User: The target is proteasome assembly chaperone 3 from Hypocreomycetidae: MSSEGAVTQLSLPLPRSLDTRIHIHLTTKAKAVTLFLTSVTQDEQSGPAALGSFVYALPNRLEPAQPISTAIYSVESTLEFTTRMAKLLAKRTGMPVYVGCSINLGGSAMGLSVEEEMEAFRAIVDVVTGNLRSGQAAINGVS

The starting minibinder is: DNELFDKITEYFNELMEAFLEFKESFKKKYNTDSEKVDRLLDLIFIVFVTKEMKKVVEKLLKEQKENQ

Modelled complex:
């Protein structure tokens, strides 16, 4: 048990959704970030978790503005959101990132609107980078 | 409810640790510290992890359905 490994589970309310929360499962083991994002509606809170898109991203030290990504598992409604999240986090953290995302997105009455999606994206990034920054500082001090 | 995510995370972390050790061994064995080699090994790992994790995810999804 070195200075690696932390599991953080968080829940974010969505200000424009009456009954939907975003669940964040964040792990920083093996010098990589693993992030899983789900949305839970009150009607579905006991059901099995739906699997969304999974994207793996690496920082690109030769072109830092262009992280490398690959889709491990694709669900059309979530792939773009998941890809953007993985690439941004890889760029920001300088570490490999694995993101799985099954948040209800898109233009259905039960999904997030475009504005809610952008707000959720920003909120998730803020929470995740804040948690990683605290853990990153501790890890860097022990290297 | 988080068991699926925990399992996926464990598989991924094990692959990542093994790859990082492999990459360092490879660079030492061939006496190289080239960024081109490092990038090539990363691209090989992307192909490998994509194939392995797709199998893992599909397996776990099938198991979840069977438990319904």
């Amino acid at each position: 048990m070195s200075s690696e490994g932390a599991v953080t589970q968080l829940s974010l309310p969505l200000p424009r959704s009456l009954d939907t929360r975003i669940h964040i499962h964040l792990t920083t083991k093996a010098k990589a970030v693993t992030l899983f994002l789900t949305s839970v509606t009150q009607d579905e809170q006991s059901g099995p978790a739906a699997l969304g898109s999974f994207v793996y991203a690496l920082p690109n030290r030769l072109e830092p503005a262009q992280p490398i990504s690959t889709a491990i598992y694709s669900v059309e409604s979530t792939l773009e959101f998941t890809t953007r999240m993985a690439k941004l986090l890889a760029k920001r953290t300088g570490m490999p990132v694995y993101v799985g995302c099954s948040i209800n997105l898109g233009g259905s009455a039960m999904g997030l609107s475009v504005e809610e999606e952008m707000e959720a994206f920003r909120a998730i990034v803020d929470v995740v980078t804040g948690n990683l920054r605290s853990g990153q500082a501790a890890i860097n001090g022990v290297s | 409810d988080n068991e699926l995510f925990d399992k996926i995370t464990e598989y991924f972390n094990e692959l990542m640790e093994a790859f990082l050790e492999f990459k360092e061994s490879f660079k030492k064995k061939y006496n190289t510290d080239s960024e081109k080699v490092d990038r090539l090994l990363d691209l090989i790992f992307i192909v490998f992890v994509t194939k392995e994790m797709k199998k893992v995810v599909e397996k776990l999804l099938k198991e979840q359905k069977e438990n319904q």

Model: All structures and binding changes discussed here are computational predictions, not observations.

User: The first variant carries R39Y in helix 2 of the starting binder, which has no reliable pose on the target. I claim it is predicted to bind better. Agree or disagree?

Model: Agree, and it becomes the parent for further mutations. Y39 hydrogen-bonds to target N60 and rests against L62 and I68. A neutral hydrogen-bonding group probably suits this loop better than a positive charge near the target's R61.

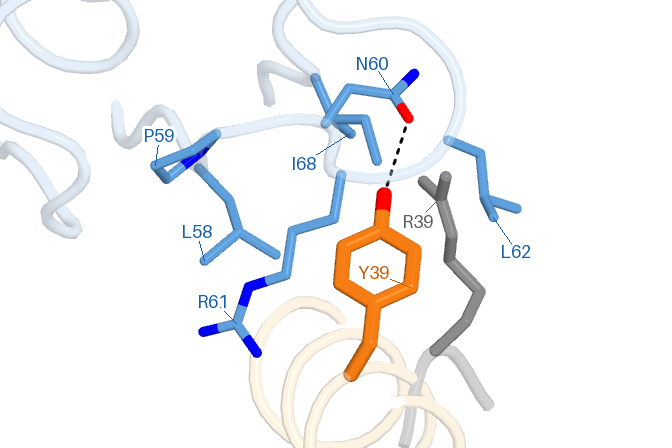
R39Y is shown with target L58, P59, N60, R61, L62 and I68, the old side chain gray, the new one orange and the target's residues blue. The close-ups each come from a single predicted structure, whose polar contacts are dashed; the text goes by what most predictions agree on, which may be fewer bonds.

User: Binder M16, in helix 1, touches target A30 and P96. What would you anticipate from M16Q?

Model: A predicted improvement, making this the parent. Q16 lies against target A30 and A32, and binder Q64 gains a hydrogen bond to the backbone of target A49. The local contacts don't clearly explain the gain.

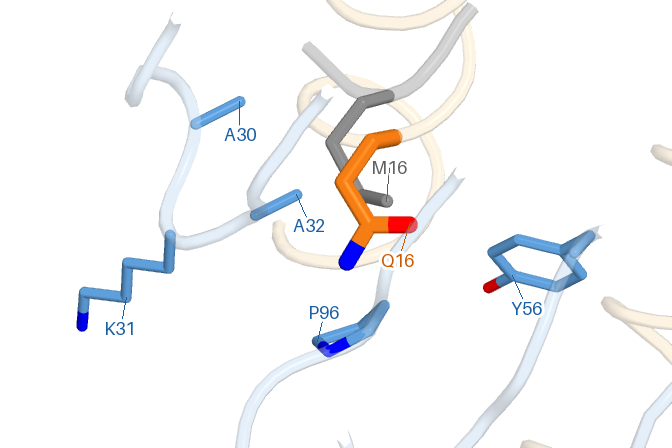
M16Q is shown with target A30, K31, A32, Y56 and P96.

User: Binder L4, in helix 1, grazes target A49 and L51. With L4I, would predicted binding get stronger?

Model: No, it is predicted to weaken, so L4 stays. I4 only brushes target L51, while neighboring binder F5 loses contact with target H25, A49 and A50. Branching near the backbone may shift how this end of the helix sits.

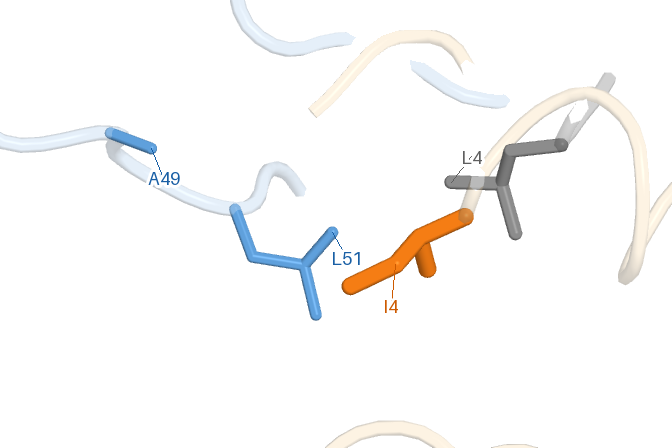
L4I is shown with target A49 and L51.

User: Binder D38, in helix 2, forms a salt bridge with target R61. Would you agree that D38E beats the parent in the predictions?

Model: No, they come out about equal, and D38 stays. E38 keeps the salt bridge and also leans on R61, suggesting that either acid can reach the flexible arginine.

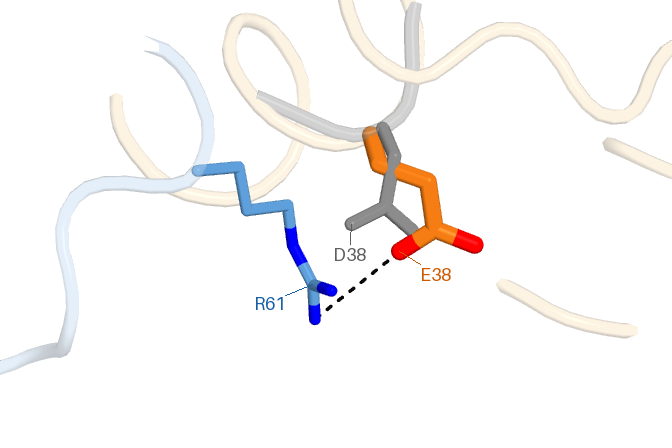
D38E is shown with target R61.

User: Binder L61, in helix 2, sits against target L51 and Y73. What do you expect from L61K?

Model: A decline in modelled binding, so L61 remains. K61 touches both residues and adds a hydrogen bond to Y73, but that probably doesn't repay the cost of bringing a charge onto a hydrophobic patch.

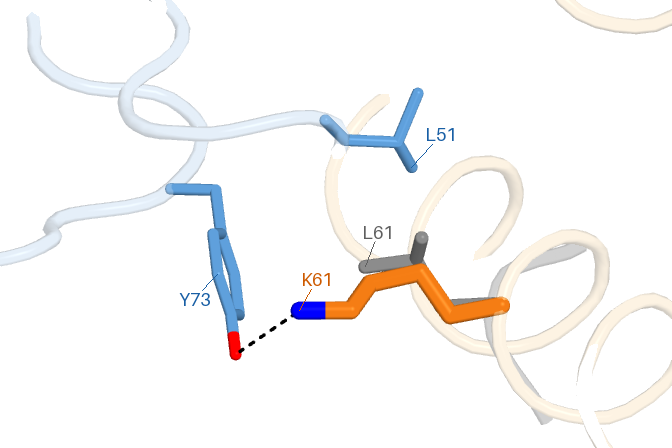
L61K is shown with target L51 and Y73.

User: Binder K54, in helix 2, contacts target I72. Would K54W strengthen computed binding?

Model: No, computed binding weakens, and the mutation is dropped. W54 reaches target Y73 as well as I72, but binder F5 loses target A49 and A50, and binder F12 loses target A32. Despite some new contacts elsewhere, the bulky ring may push the binder into a poorer fit.

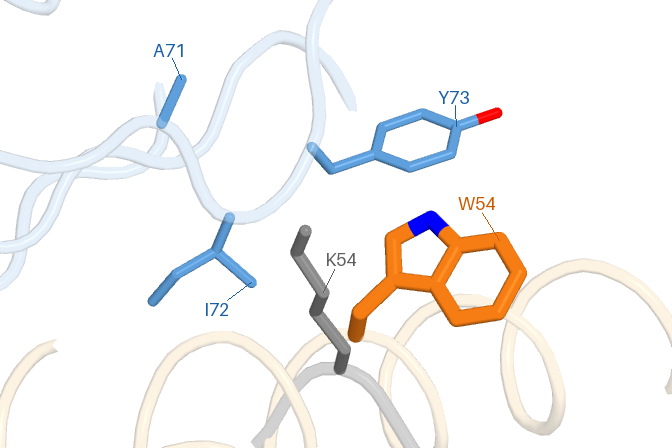
K54W is shown with target A71, I72 and Y73.

User: Back at binder L61, against target L51 and Y73, suppose I claim L61H improves predicted binding. Do you agree?

Model: I disagree; it is predicted to bind worse, so the parent stands. Like lysine, H61 keeps both contacts and hydrogen-bonds to Y73. Binder F5 and I8 also lose contact with target L51. The patch seems to prefer a nonpolar partner.

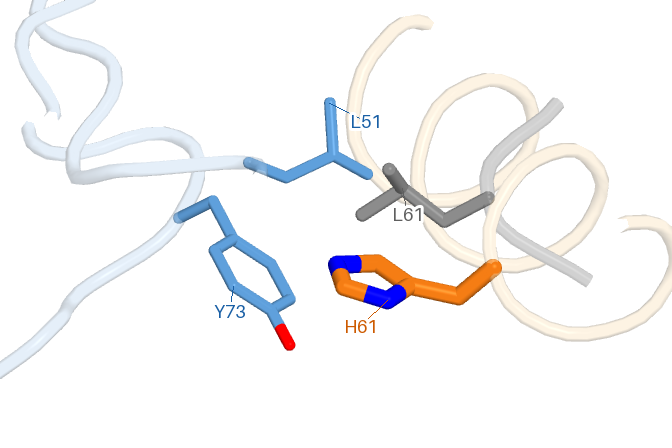
L61H is shown with target L51 and Y73.

User: Binder I8, in helix 1, nestles against target F36, L51 and F54, while binder K54 touches target I72. What would you anticipate from I8F with K54L?

Model: A large predicted decline, and neither is kept. No reliable pose remains, so there are no contacts to interpret. Phenylalanine might crowd the site that isoleucine fills, but this variant can't separate the two mutations.

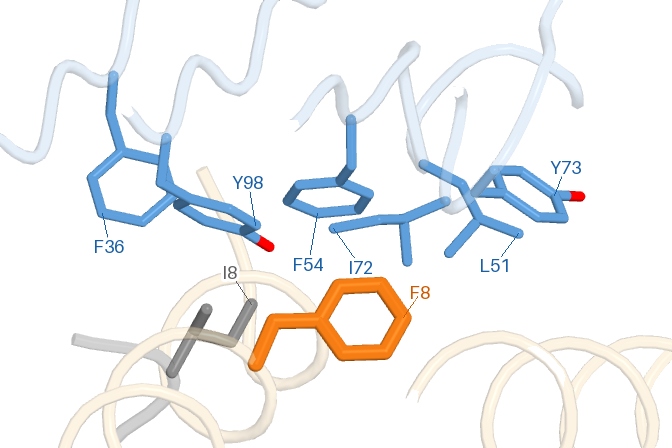
I8F is shown with target F36, L51, F54, I72, Y73 and Y98.

User: Binder I46, in helix 2, touches target Y56, I68 and T70. Would I46M make modelled binding stronger?

Model: Yes, modelled binding strengthens, and this becomes the parent. M46 keeps those partners and adds target L58 and S69. Its longer, unbranched side chain probably spreads better across these strands. Binder Q16 also gains a hydrogen bond to the backbone of target A30.

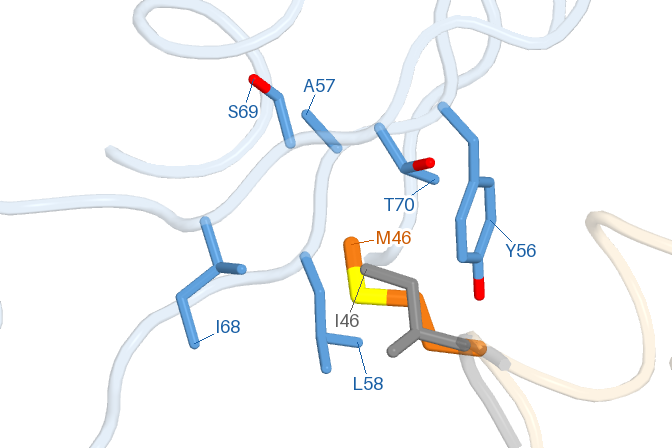
I46M is shown with target Y56, A57, L58, I68, S69 and T70.

User: Binder E17, in helix 1, rests on target A30. My claim is that E17I is predicted to outdo the parent. Agree or disagree?

Model: Disagree; predicted binding is about equal, so E17 stays. I17 touches the same alanine and nothing more, so the added hydrophobicity apparently has little to act on.

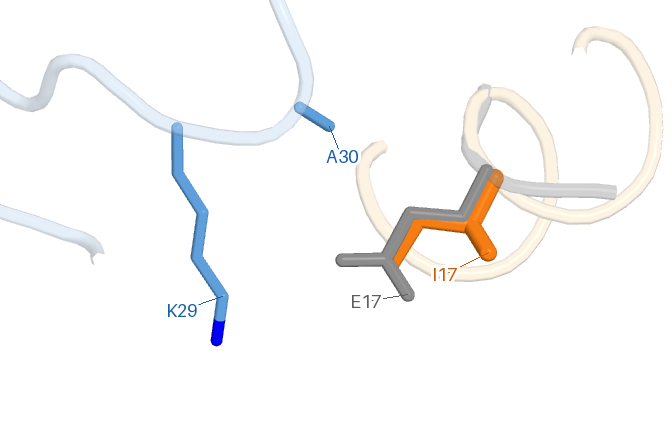
E17I is shown with target K29 and A30.

User: Binder F5, in helix 1, contacts target H25, F36, T38, A49, A50 and L51. What outcome do you expect for F5V?

Model: Weaker predicted binding, so F5 is retained. V5 reaches only F36, and binder D6 loses its hydrogen bond to target H25. Valine is probably too small to span the strands and loop that the ring bridges.

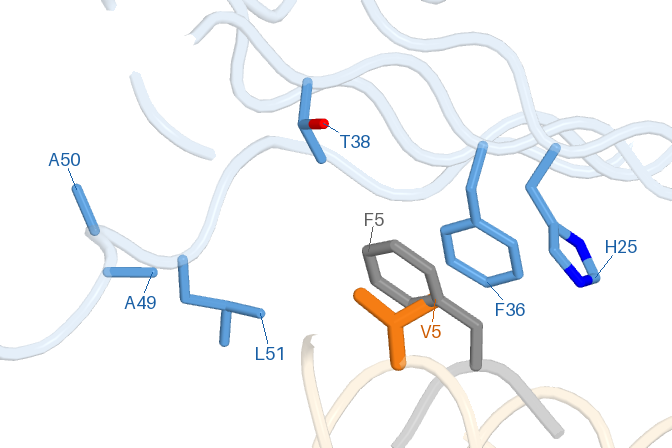
F5V is shown with target H25, F36, T38, A49, A50 and L51.

User: Binder E35, in helix 2, only skims target R61. Would E35V tighten predicted binding?

Model: No, it is predicted to stay about the same, and E35 remains. V35 settles against R61, and small packing gains appear elsewhere, but these seem to count for little.

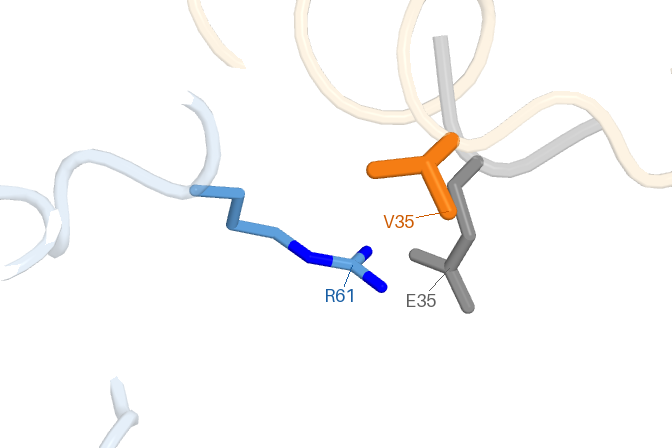
E35V is shown with target R61.

User: Binder F5 bridges target H25, F36, T38 and the A49 to L51 loop, and binder V49, in helix 2, touches target Y56. Is it fair to say F5E with V49L improves computed binding?

Model: No, computed binding is worse, and both are discarded. L49 still touches target Y56, while E5 lies against target L51 and F54 and loses the ring's other partners. A charge in that hydrophobic area is a plausible cause, though the effect of V49L isn't isolated.

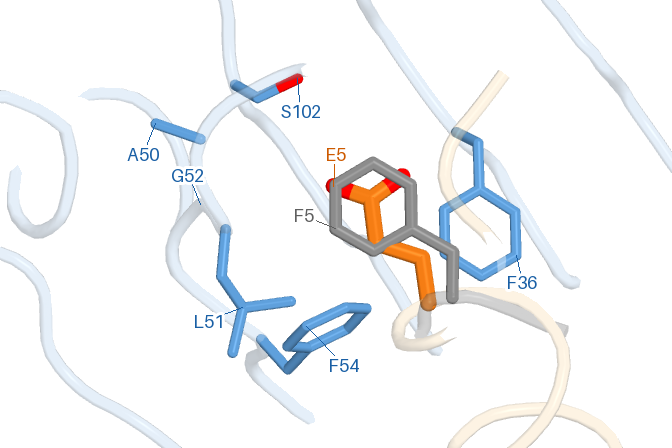
F5E is shown with target F36, A50, L51, G52, F54 and S102, with the old binder laid onto the new pose.

User: Binder F12, in helix 1, touches target A32, Y56 and Y98. Binder Y39 hydrogen-bonds to target N60 and contacts R61 and L62. What would you anticipate from F12A with Y39Q?

Model: A large predicted improvement, and both enter the parent. Q39 keeps those interactions and adds a hydrogen bond to the backbone of target R61. A12 touches only target Y98, while binder Q16 trades its bond to target A30 for hydrogen bonds to Y56 and Y98. Removing the ring at position 12 may give Q16 room, and Q39 may fit the loop better, but neither mutation can be credited alone.

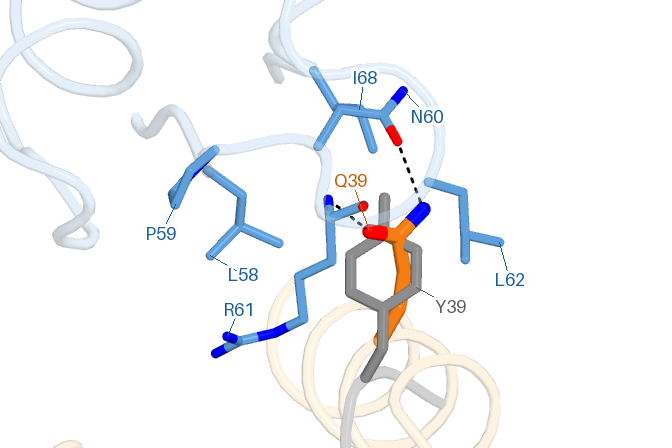
Y39Q is shown with target L58, P59, N60, R61, L62 and I68.

User: In this parent, binder D38 lies against target R61 and forms a salt bridge with it. Would D38E strengthen predicted binding here?

Model: No, the prediction is again about the same, so D38 stays. E38 preserves both interactions, and binder E35 gains its own salt bridge to R61. A second acid on that arginine seems to add little.

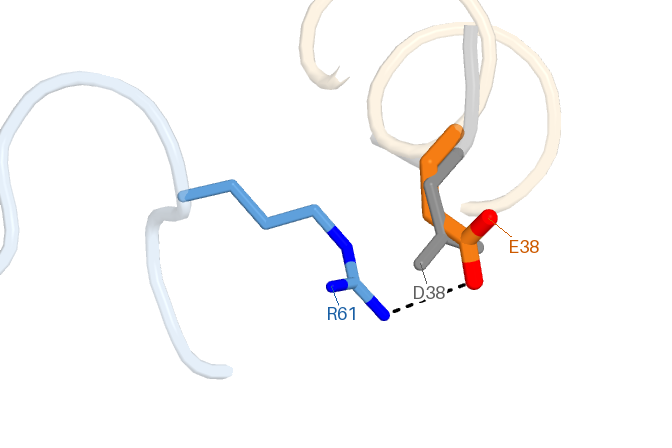
D38E is shown with target R61.

User: Binder I8 still contacts target F36, L51 and F54. I claim I8W is modelled as a better binder. Agree or disagree?

Model: Disagree; modelled binding is far worse, and I8 is kept. W8 touches F36 and F54 but loses L51. Binder F5 also loses target A49, and binder Q16 and L20 lose target A30. An oversized ring probably displaces helix 1, which would also fit the variant containing I8F.

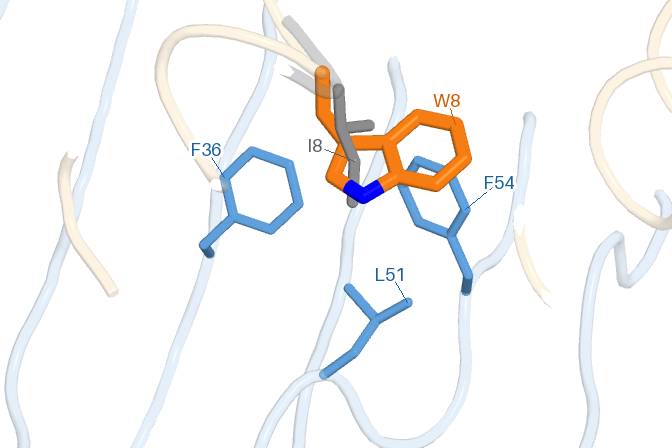
I8W is shown with target F36, L51 and F54.

User: Binder L61 still rests on target L51 and Y73. What do you expect from L61A?

Model: A predicted decline, so the parent is unchanged. A61 makes no lasting contact with the target. Taken with lysine and histidine, this suggests the position needs both reach and hydrophobicity.

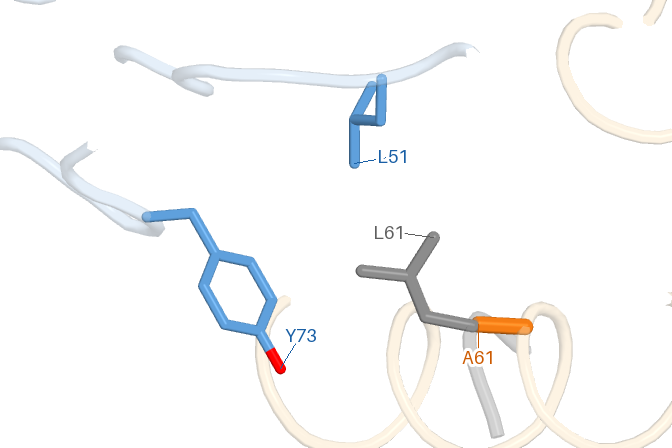
L61A is shown with target L51 and Y73.

User: Which design comes out best overall?

Model: The one carrying F12A, M16Q, R39Q and I46M relative to the start. It is predicted to bind far better than the starting design, with a confidently modelled interface.

Its sequence is: DNELFDKITEYANELQEAFLEFKESFKKKYNTDSEKVDQLLDLIFMVFVTKEMKKVVEKLLKEQKENQ

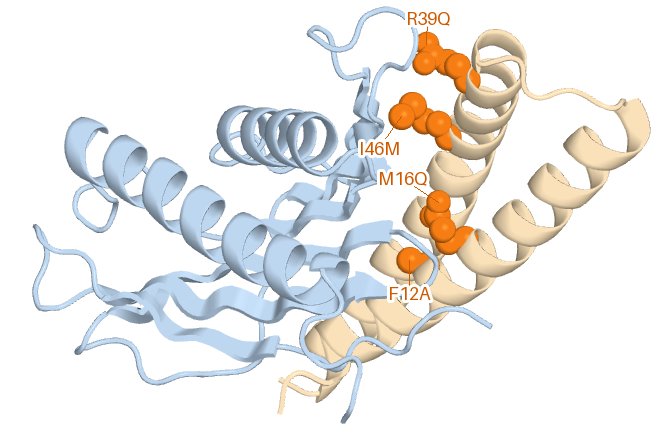
The final complex is shown with the target pale blue, the binder pale orange and the side chains that differ from the start as orange spheres.

User: What does this target want from a binder?

Model: The predictions favor well-sized hydrophobic side chains at the main contacts. On helix 1, binder F5 spans target H25, F36, T38, A49 and A50, and binder I8 fits against target F36, L51 and F54. On helix 2, a flexible M46 covers the target strands around Y56 and T70, and binder L61 covers target L51 and Y73.

They also favor neutral hydrogen-bonding residues at binder positions 16 and 39. Q16 reaches target Y56 and Y98, and Q39 engages target N60 and the R61 backbone. A small residue at binder position 12 is favored together with Q39, though their shares are unknown. Either acid at binder position 38 pairs with target R61, and added hydrophobicity at binder positions 17 and 35 makes little difference.

In the binder, the predictions argue against large aromatics at position 8, tryptophan at 54, isoleucine at 4, giving up the ring at 5, and polar or tiny residues at 61, even when a replacement brings an extra contact or hydrogen bond.